A binder at this site had to meet an exposed strand edge and neighboring helices, where nonpolar side chains lay among charged ones. The target was a putative pre-16S rRNA nuclease from Candidatus Woesebacteria, possibly a single domain of it, and the binder was a nanobody, numbered sequentially along its chain. All structures and changes in binding described here were computed, and none was checked by measurement.

Target sequence: MKILGVDYGRKKIGLALAEGPLAEPFLVVRGKSPEELKRKVAQIVEKEAIDKIVMGISEGEMAKETKIFGESLKRKLNIPLEFFDETLTSQDATHLSILAGVKRQKRKSFEDAYAASLMLQSYLERSQNV

Starting nanobody: QVQLQESGGGLVQAGGSLRLSCAASGNTDSIVRMGWYRQAPGKERELVASIADLGGTLYADSVKGRFTISRDNAKNTVYLQMNSLKPEDTAVYYCAALLMYPENGDPDILRFEYYWGQGTQVTVSS

In silico complex, binder last:
């Protein structure tokens, strides 16, 4: 079962992938609009044969935009999509250490993909305890 | 598209020391972290230590204070200094690199991918 973790943003999306119990950073996708980003994510979902999407959601104005994007993506793809509160990750301190010392030019993109992997990993650990 | 060459493994008595080296070649500018993992017989592969481009380090609890990861000025080679070795450190040690690069040359899609060395055996006798 291939699960895609999504960390939505207006101009860029961090993606993580899990084919088993471990989530890993996968892609960062840039676009000029939510519609362009949706098209690119949909293409990735089809190319990689993704079975389920887990979207990280947090507080604030971005939460509304994230939900709109996720519902639109769900309608386009006809695969399961679940929202997950990304503020609940248990490995934040370890992953902040991983970001330290990454070159500035790479750091923003690495941070986005890694945030998606943190969120997806937390989702998998909670699901495994069901 | 990197190749990783490990060296420095071997047989050592408990309390001894070894230094592992990993030289990276190919698309090394795409590397964001390098590190060492180990796998003992019948066990899952586990992180030992990793280091970022500019020197941020991470260690497994079981090796803190005994092992030191470092990166040379060329940043193409990482080292693992292993001191106060114990029989429990016996494993195959794998160098790993996490790369970030454009997918199919598209700067709007950045791919993350792990590359692995062949592994080097470390055996600590009691």
């Amino acid at each position: 079962m291939k699960i895609l973790g999504v960390d939505y943003g207006r101009k860029k999306i961090g993606l993580a992938l899990a084919e088993g119990p471990l989530a890993e950073p996968f892609l960062v996708v840039r676009g000029k609009s939510p519609e362009e980003l949706k098209r690119k994510v949909a293409q990735i979902v089809e190319k990689e044969a993704i079975d389920k999407i887990v979207m990280g959601i947090s507080e604030g104005e971005m939460a509304k935009e994230t939900k709109i994007f996720g519902e639109s993506l769900k309608r386009k793809l006809n695969i399961p999509l679940e929202f997950f509160d990304e503020t609940l990750t248990s490995q934040d301190a370890t992953h902040l250490s991983i970001l330290a010392g990454v070159k500035r030019q790479k750091r923003k993109s690495f941070e986005d993909a890694y945030a998606a992997s943190l969120m997806l990993q937390s989702y998998l650990e909670r699901s495994q305890n069901v | 598209q990197v190749q990783l060459q490990e060296s420095g493994g071997g047989l050592v008595q408990a309390g001894g020391s070894l230094r592992l080296s990993c030289a990276a070649s190919g698309n090394t500018d795409s590397i964001v972290r390098m590190g060492w993992y180990r796998q003992a017989p019948g066990k899952e592969r586990e992180l030992v230590a990793s280091i970022a481009d500019l020197g941020g380090t991470l260690y497994a609890d079981s090796v803190k204070g005994r092992f030191t990861i470092s990166r040379d000025n060329a940043k193409n080679t990482v080292y693992l200094q292993m001191n106060s070795l114990k029989p429990e450190d016996t494993a195959v040690y794998y160098c790993a690199a996490l790369l970030m690069y454009p997918e199919n040359g598209d700067p709007d899609i950045l791919r993350f991918e792990y590359y692995w060395g062949q592994g080097t055996q470390v055996t600590v006798s009691s």

In the starting model, CDR3 ran along the target's strand from Glu24 to Arg30, while CDR1 and CDR2 lay against the region from Thr94 to Phe110. Each mutant was compared with the parent sequence, meaning the best design up to that point.

The first mutant combined E103Y and F112W in CDR3. Glu103 had grazed the target's Lys47, while Phe112 sat among target residues Pro25 to Val28, Phe110 and Ala113 and paired backbones with Phe26. The pair was predicted to be deleterious. The binder shifted, and Tyr103 reached the target's Leu27, Lys47 and Glu48. Trp112 kept the backbone bond but moved toward the target's Lys106 and Ser109, suggesting that the larger ring fitted the original pocket poorly.

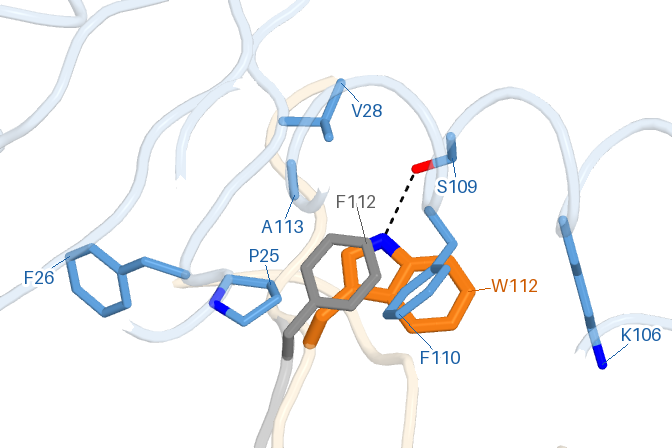
F112W near target Pro25, Phe26, Lys106 and Phe110, with the old side chain gray, the new one orange and target residues blue. Dashes in these pictures mark polar contacts in a single prediction; the discussion ignores those that don't recur across predictions.

D53N and I109T altered a CDR2 aspartate that touched the target's Lys103 and formed a salt bridge with Lys106, and a CDR3 isoleucine resting on target Leu27. The result was a predicted loss. Asn53 had no lasting contact, while Thr109 still met Leu27. Either the missing charge or the smaller nonpolar surface could have been responsible.

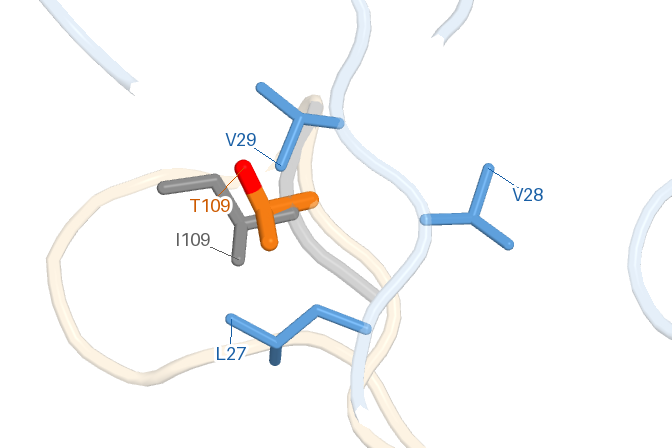
I109T beside target Leu27, Val28 and Val29.

L110G removed the side chain of a CDR3 residue whose backbone bonded to the target's Val28. It was predicted to be strongly harmful, and no reliable binding arrangement emerged. Glycine's flexibility probably made it harder to hold the loop extended along the strand.

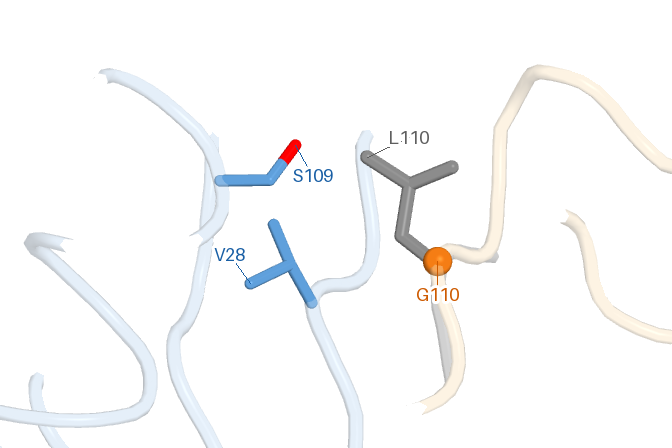
L110G with target Val28 and Ser109.

Two CDR2 replacements, S50T and L54T, came next. Ser50 had no regular partner, and Leu54 lay against the target's Gly101 and Lys103, with a backbone bond to Gly101. This mutant was predicted to be beneficial and became the parent sequence. In a shifted pose, the threonines only brushed the target, Thr50 at Tyr114 and Thr54 at Lys108, but binder Leu47 gained contact with target Ile98, and binder Leu58 with Gly101. The benefit may have come from this repositioning, and neither replacement could be credited alone.

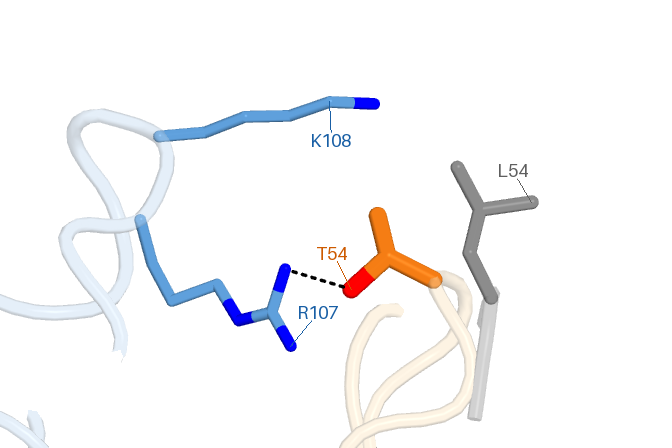
L54T near target Arg107 and Lys108, with the old binder superimposed on the new pose.

L110F and F112Y changed the residue paired with the target's Val28 and the ring seated between the target's strand and its Phe110 and Ala113. Together they were predicted to be neutral, and they were not kept. Both backbone bonds survived. The new phenylalanine touched the target's Arg30 and Phe110, and Tyr112 hydrogen-bonded to the backbone of that same Phe110. The added contacts brought no net advantage, perhaps because the replacements offset each other.

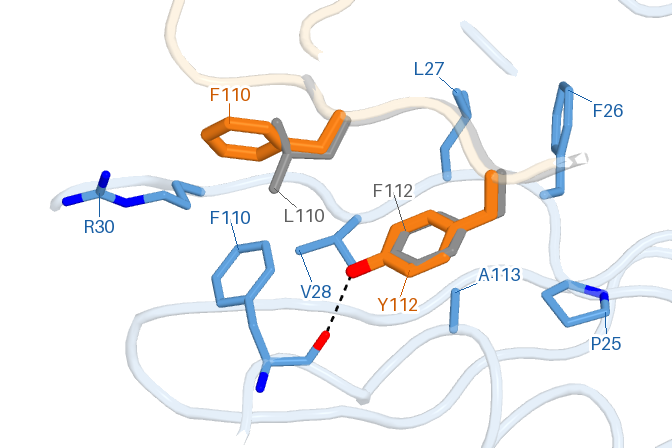
L110F and F112Y among target Phe26, Val28, Arg30, Phe110 and Ala113.

Another mutant joined D108G to F112M. Asp108 had lain against the target's Arg30, bonded to its backbone and formed a salt bridge with Lys40, while Phe112 filled the pocket beside target Phe26. A large loss was predicted, with no dependable model of the complex. Two flexible residues may have loosened the strand pairing at both ends, though their effects were not separated.

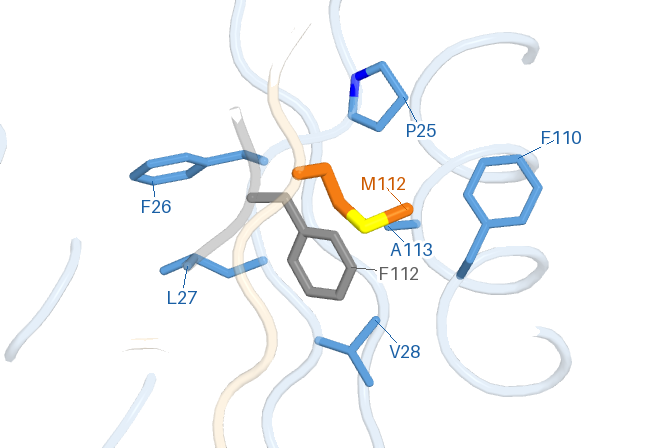
F112M with target Pro25 to Val28, Phe110 and Ala113.

V32I enlarged a CDR1 residue touching the target's Phe110, and the accompanying Y114V removed a CDR3 ring lying on target Glu24 and Pro25. The combination was predicted to be highly deleterious. Ile32 still met Phe110, but Val114 scarcely reached Glu24. As the binder moved, its Arg33 lost the target's Glu111 and Tyr114, and its Leu47 left Ile98. Valine was probably too short to cover this end of the strand.

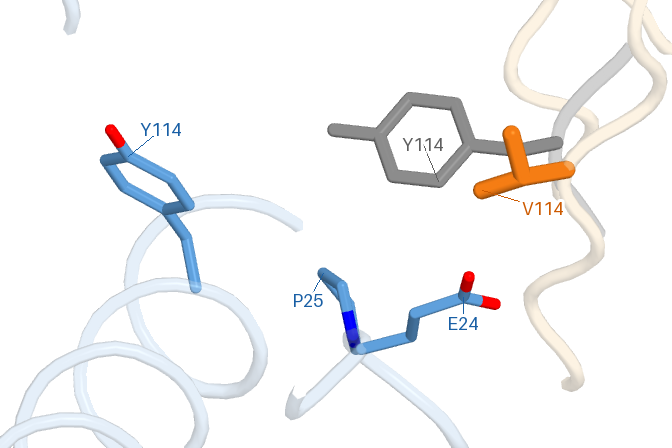
Y114V near the target's Glu24, Pro25 and Tyr114.

L58A trimmed a CDR2 side chain that rested on the target's Ile98, Gly101 and Val102. It was predicted to be harmless but was not adopted. Ala58 made only glancing contact with target Thr94 and Ile98, so the leucine's packing apparently contributed little.

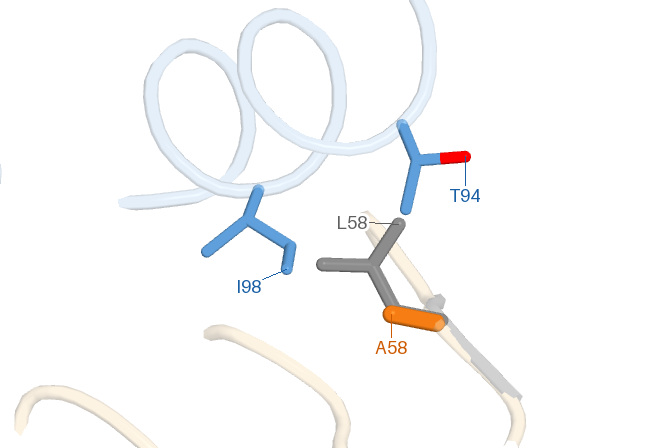
L58A by target Thr94 and Ile98, with the old binder overlaid on the new pose.

L110V put a beta-branched residue where leucine had paired backbones with the target's Val28. This replacement was predicted to be harmful. The pairing held, but the binder shifted, bringing CDR1 to target Lys106 while losing the contacts of Arg33 with target Glu111 and Tyr114 and of Leu47 with Ile98. Valine usually suits strands, and the local contacts did not explain the result.

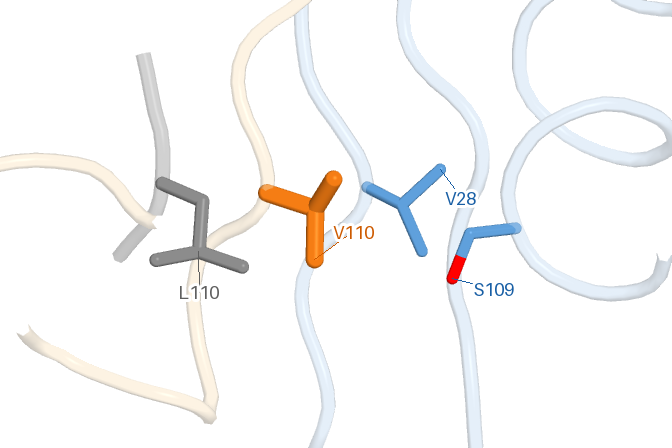
L110V alongside target Val28 and Ser109.

V32I was then tested alone, at the CDR1 contact with the target's Phe110. It gave a predicted loss. Ile32 touched target Lys106 as well, and in the altered pose the binder's Arg33 moved from Glu111 and Tyr114 to Ile98. The extra bulk may have displaced the loop. Because this loss was milder than that of the double mutant, Y114V had probably added a cost of its own.

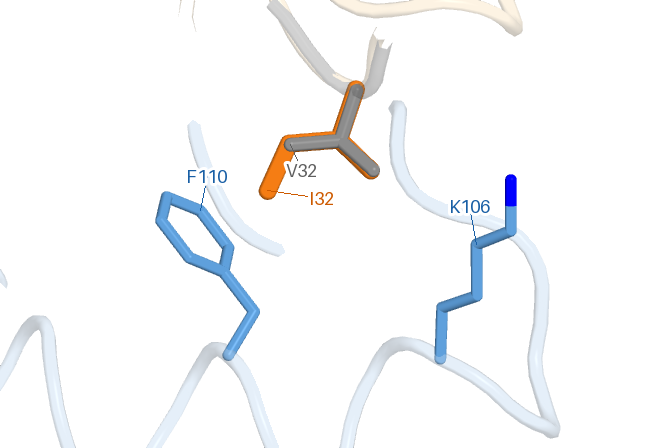
V32I against target Lys106 and Phe110, with the old binder placed on the new pose.

F112Y, also alone, added a hydroxyl to the ring enclosed by the target's Pro25 to Val28, Phe110 and Ala113. It was predicted to be strongly deleterious. Tyr112 kept those neighbors and hydrogen-bonded to the backbone of target Ser109 and Phe110, while binder Leu58 left Gly101 and Val102. Burying a hydroxyl may have cost more than its bonds repaid. The earlier neutral pair implied that L110F could compensate, although the contacts did not establish how.

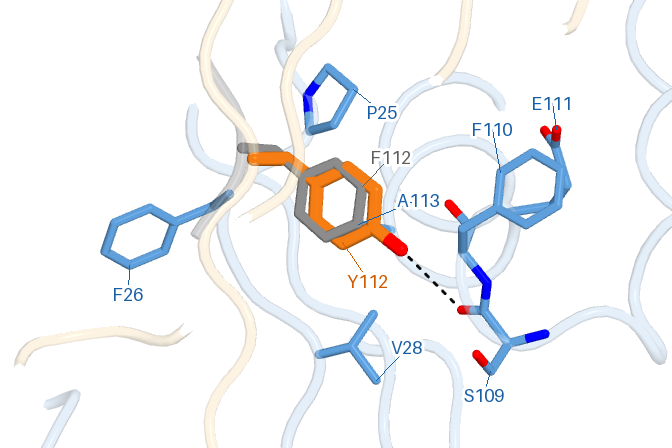
F112Y surrounded by target Pro25, Phe26, Ser109, Phe110 and Ala113.

L58F and Y114F placed phenylalanines where leucine had met the target's Ile98, Gly101 and Val102, and where tyrosine had covered Glu24 and Pro25. The mutant was predicted to be harmful. Phe114 preserved its contacts, whereas Phe58 retained only Ile98, which binder Leu47 no longer reached. Since alanine had been tolerated at position 58, crowding seemed a likelier cause than lost packing, though the missing tyrosine hydroxyl could also have mattered.

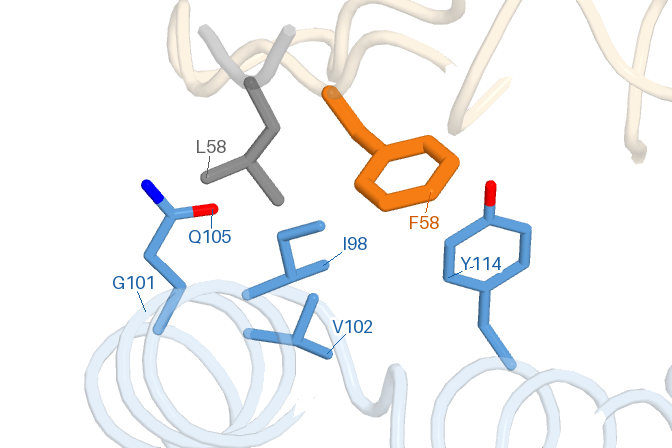
L58F near the target's Ile98, Gly101, Val102 and Tyr114.

T54G was paired with L110E. Thr54 had just brushed the target's Lys108, and Leu110 had bonded through its backbone to Val28. The outcome was a predicted loss. Gly54 formed a backbone bond with target Gly101, and Glu110 kept the pairing while adding a salt bridge to target Arg30 and a hydrogen bond to Ser109. The binder shifted, again losing the parent's Arg33 and Leu47 contacts. The new polar bonds may have been worth little in competition with water, and glycine may have loosened CDR2.

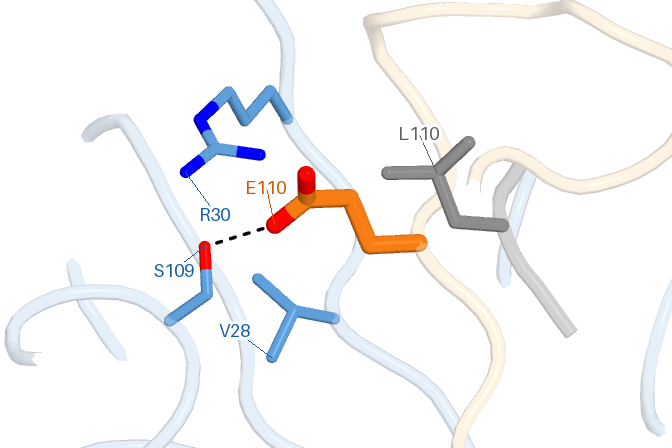
L110E with target Val28, Arg30 and Ser109.

L98Y introduced a larger, aromatic side chain at a CDR3 position touching the target's Pro25. It was predicted to be severely deleterious, and the binder could not be placed with confidence. The space beside Pro25 was probably too tight for tyrosine or unsuited to its hydroxyl.

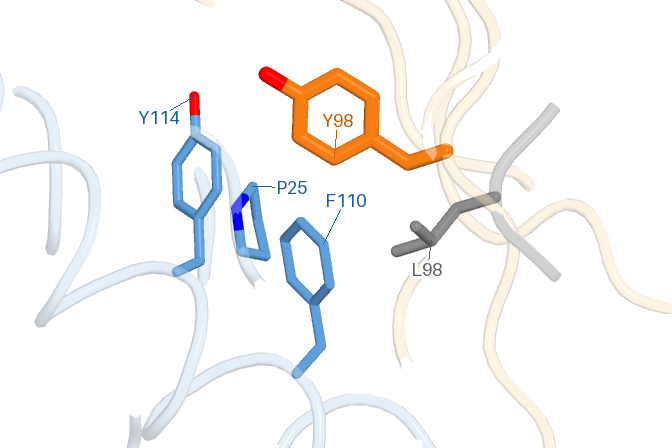
L98Y near the target's Pro25, Phe110 and Tyr114.

T50S reversed an earlier replacement at a residue grazing the target's Tyr114, and F112I took the ring out of the pocket between the strand and target Ala113. This mutant brought a large predicted loss. The pose changed, and Ser50 had no stable contact. Ile112 kept its backbone bond to target Phe26 but packed only against Pro25 and Phe110, suggesting that it left the pocket underfilled.

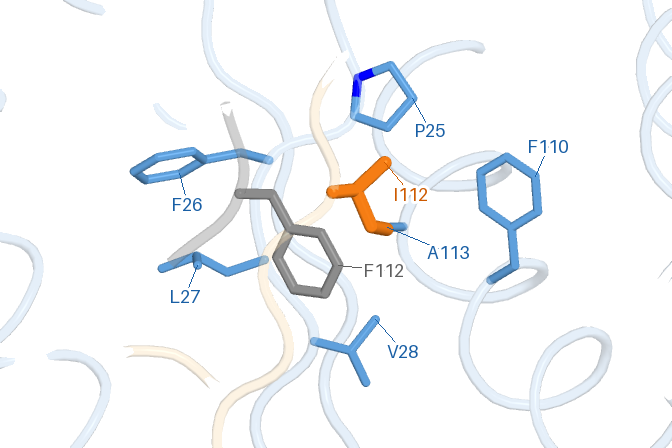
F112I among target Pro25 to Val28, Phe110 and Ala113.

R33I replaced a CDR1 arginine that formed a salt bridge with the target's Glu111 and leaned on its Tyr114. It was predicted to be helpful and was carried into the parent sequence. Ile33 settled on target Phe110, and the binder shifted so that Val32 and the backbones of Asp29 and Ile31 met target Lys106, while Leu47 and Leu58 gave up contacts. Several poorer mutants had also lost the salt bridge, but they had retained the arginine. A compact nonpolar residue probably suited the surface of Phe110 better than a long charged one.

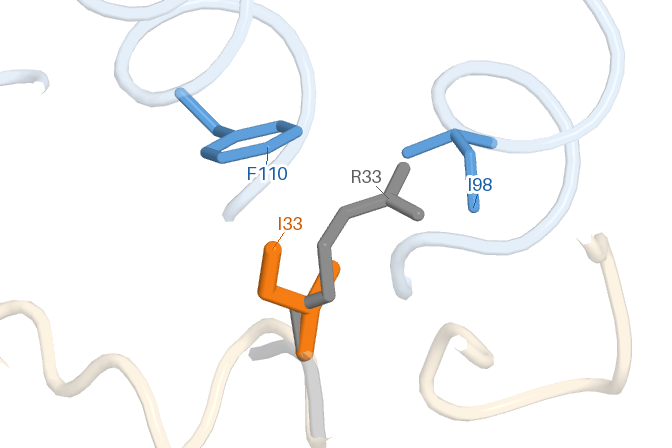
R33I beside target Ile98 and Phe110, with the old binder superimposed on the new pose.

On this background, D108N was combined with L110V. Asp108 had engaged the target's Arg30 and formed a salt bridge with Lys40, and Leu110 had paired with Val28. The result was a predicted gain, and both replacements entered the parent sequence. The backbone bonds and Arg30 packing persisted without the Lys40 bridge. Binder Thr50 reached target Ile98, while Asp53 lost its bridge to Lys106. L110V alone had been predicted to be harmful in the previous parent, so either Asn108 outweighed it or its effect depended on the rest of the sequence.

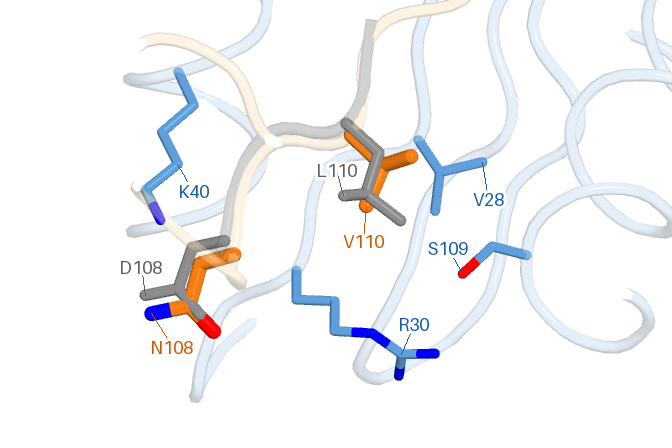
D108N and L110V with target Val28, Arg30, Lys40 and Ser109.

N108D restored the charge at the residue lying against the target's Arg30 and bonded to its backbone. It was predicted to be deleterious. The salt bridge to target Lys40 returned, but binder Tyr37 lost Leu22, and binder Thr50 and Leu58 lost Ile98. This single replacement showed that the predictions preferred asparagine in this background. The bridge may not have repaid the cost of desolvating the charge, or it may have drawn the binder away from nonpolar contacts.

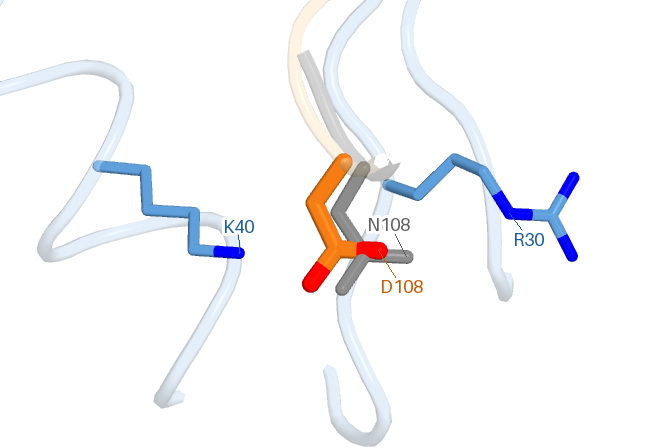
N108D near target Arg30 and Lys40.

The best design overall carried R33I, S50T, L54T, D108N and L110V. It was predicted to bind far better than the starting nanobody, and its interface was modelled with confidence.

Final nanobody: QVQLQESGGGLVQAGGSLRLSCAASGNTDSIVIMGWYRQAPGKERELVATIADTGGTLYADSVKGRFTISRDNAKNTVYLQMNSLKPEDTAVYYCAALLMYPENGDPNIVRFEYYWGQGTQVTVSS

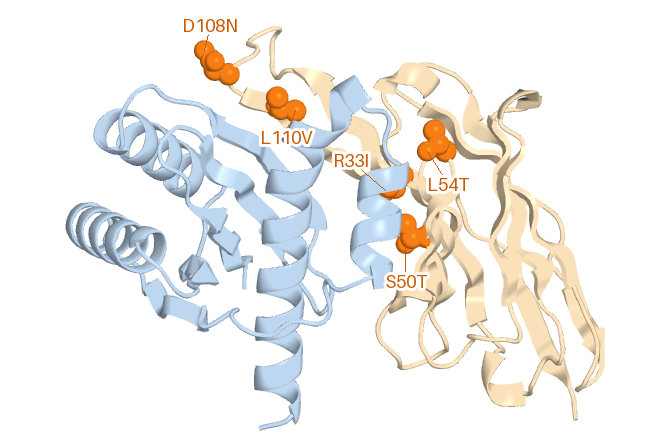
The whole final complex, with the target pale blue, the binder pale orange and side chains that differ from the start as orange spheres.

The predictions favored a CDR3 that paired backbones with the target's strand, through binder positions 108, 110 and 112 opposite Arg30, Val28 and Phe26. Phenylalanine was the preferred anchor at 112, where no mutant carrying another residue gave a predicted gain. Position 108 did better with asparagine than aspartate in the final background, and 110 needed a side chain, with the merit of valine uncertain. Around the target's Pro25 and Phe110, the models favored moderately sized nonpolar residues, namely the binder's Val32, Ile33 and Leu98, with Tyr114 alongside on target Glu24. In CDR2 they favored the threonine pair at 50 and 54, finally lying by target Ile98 and Gly101, and tolerated a small residue at 58. They argued against glycine in the pairing segment, extra bulk at 32 or 98, and choosing a residue simply because it added a salt bridge or hydrogen bond.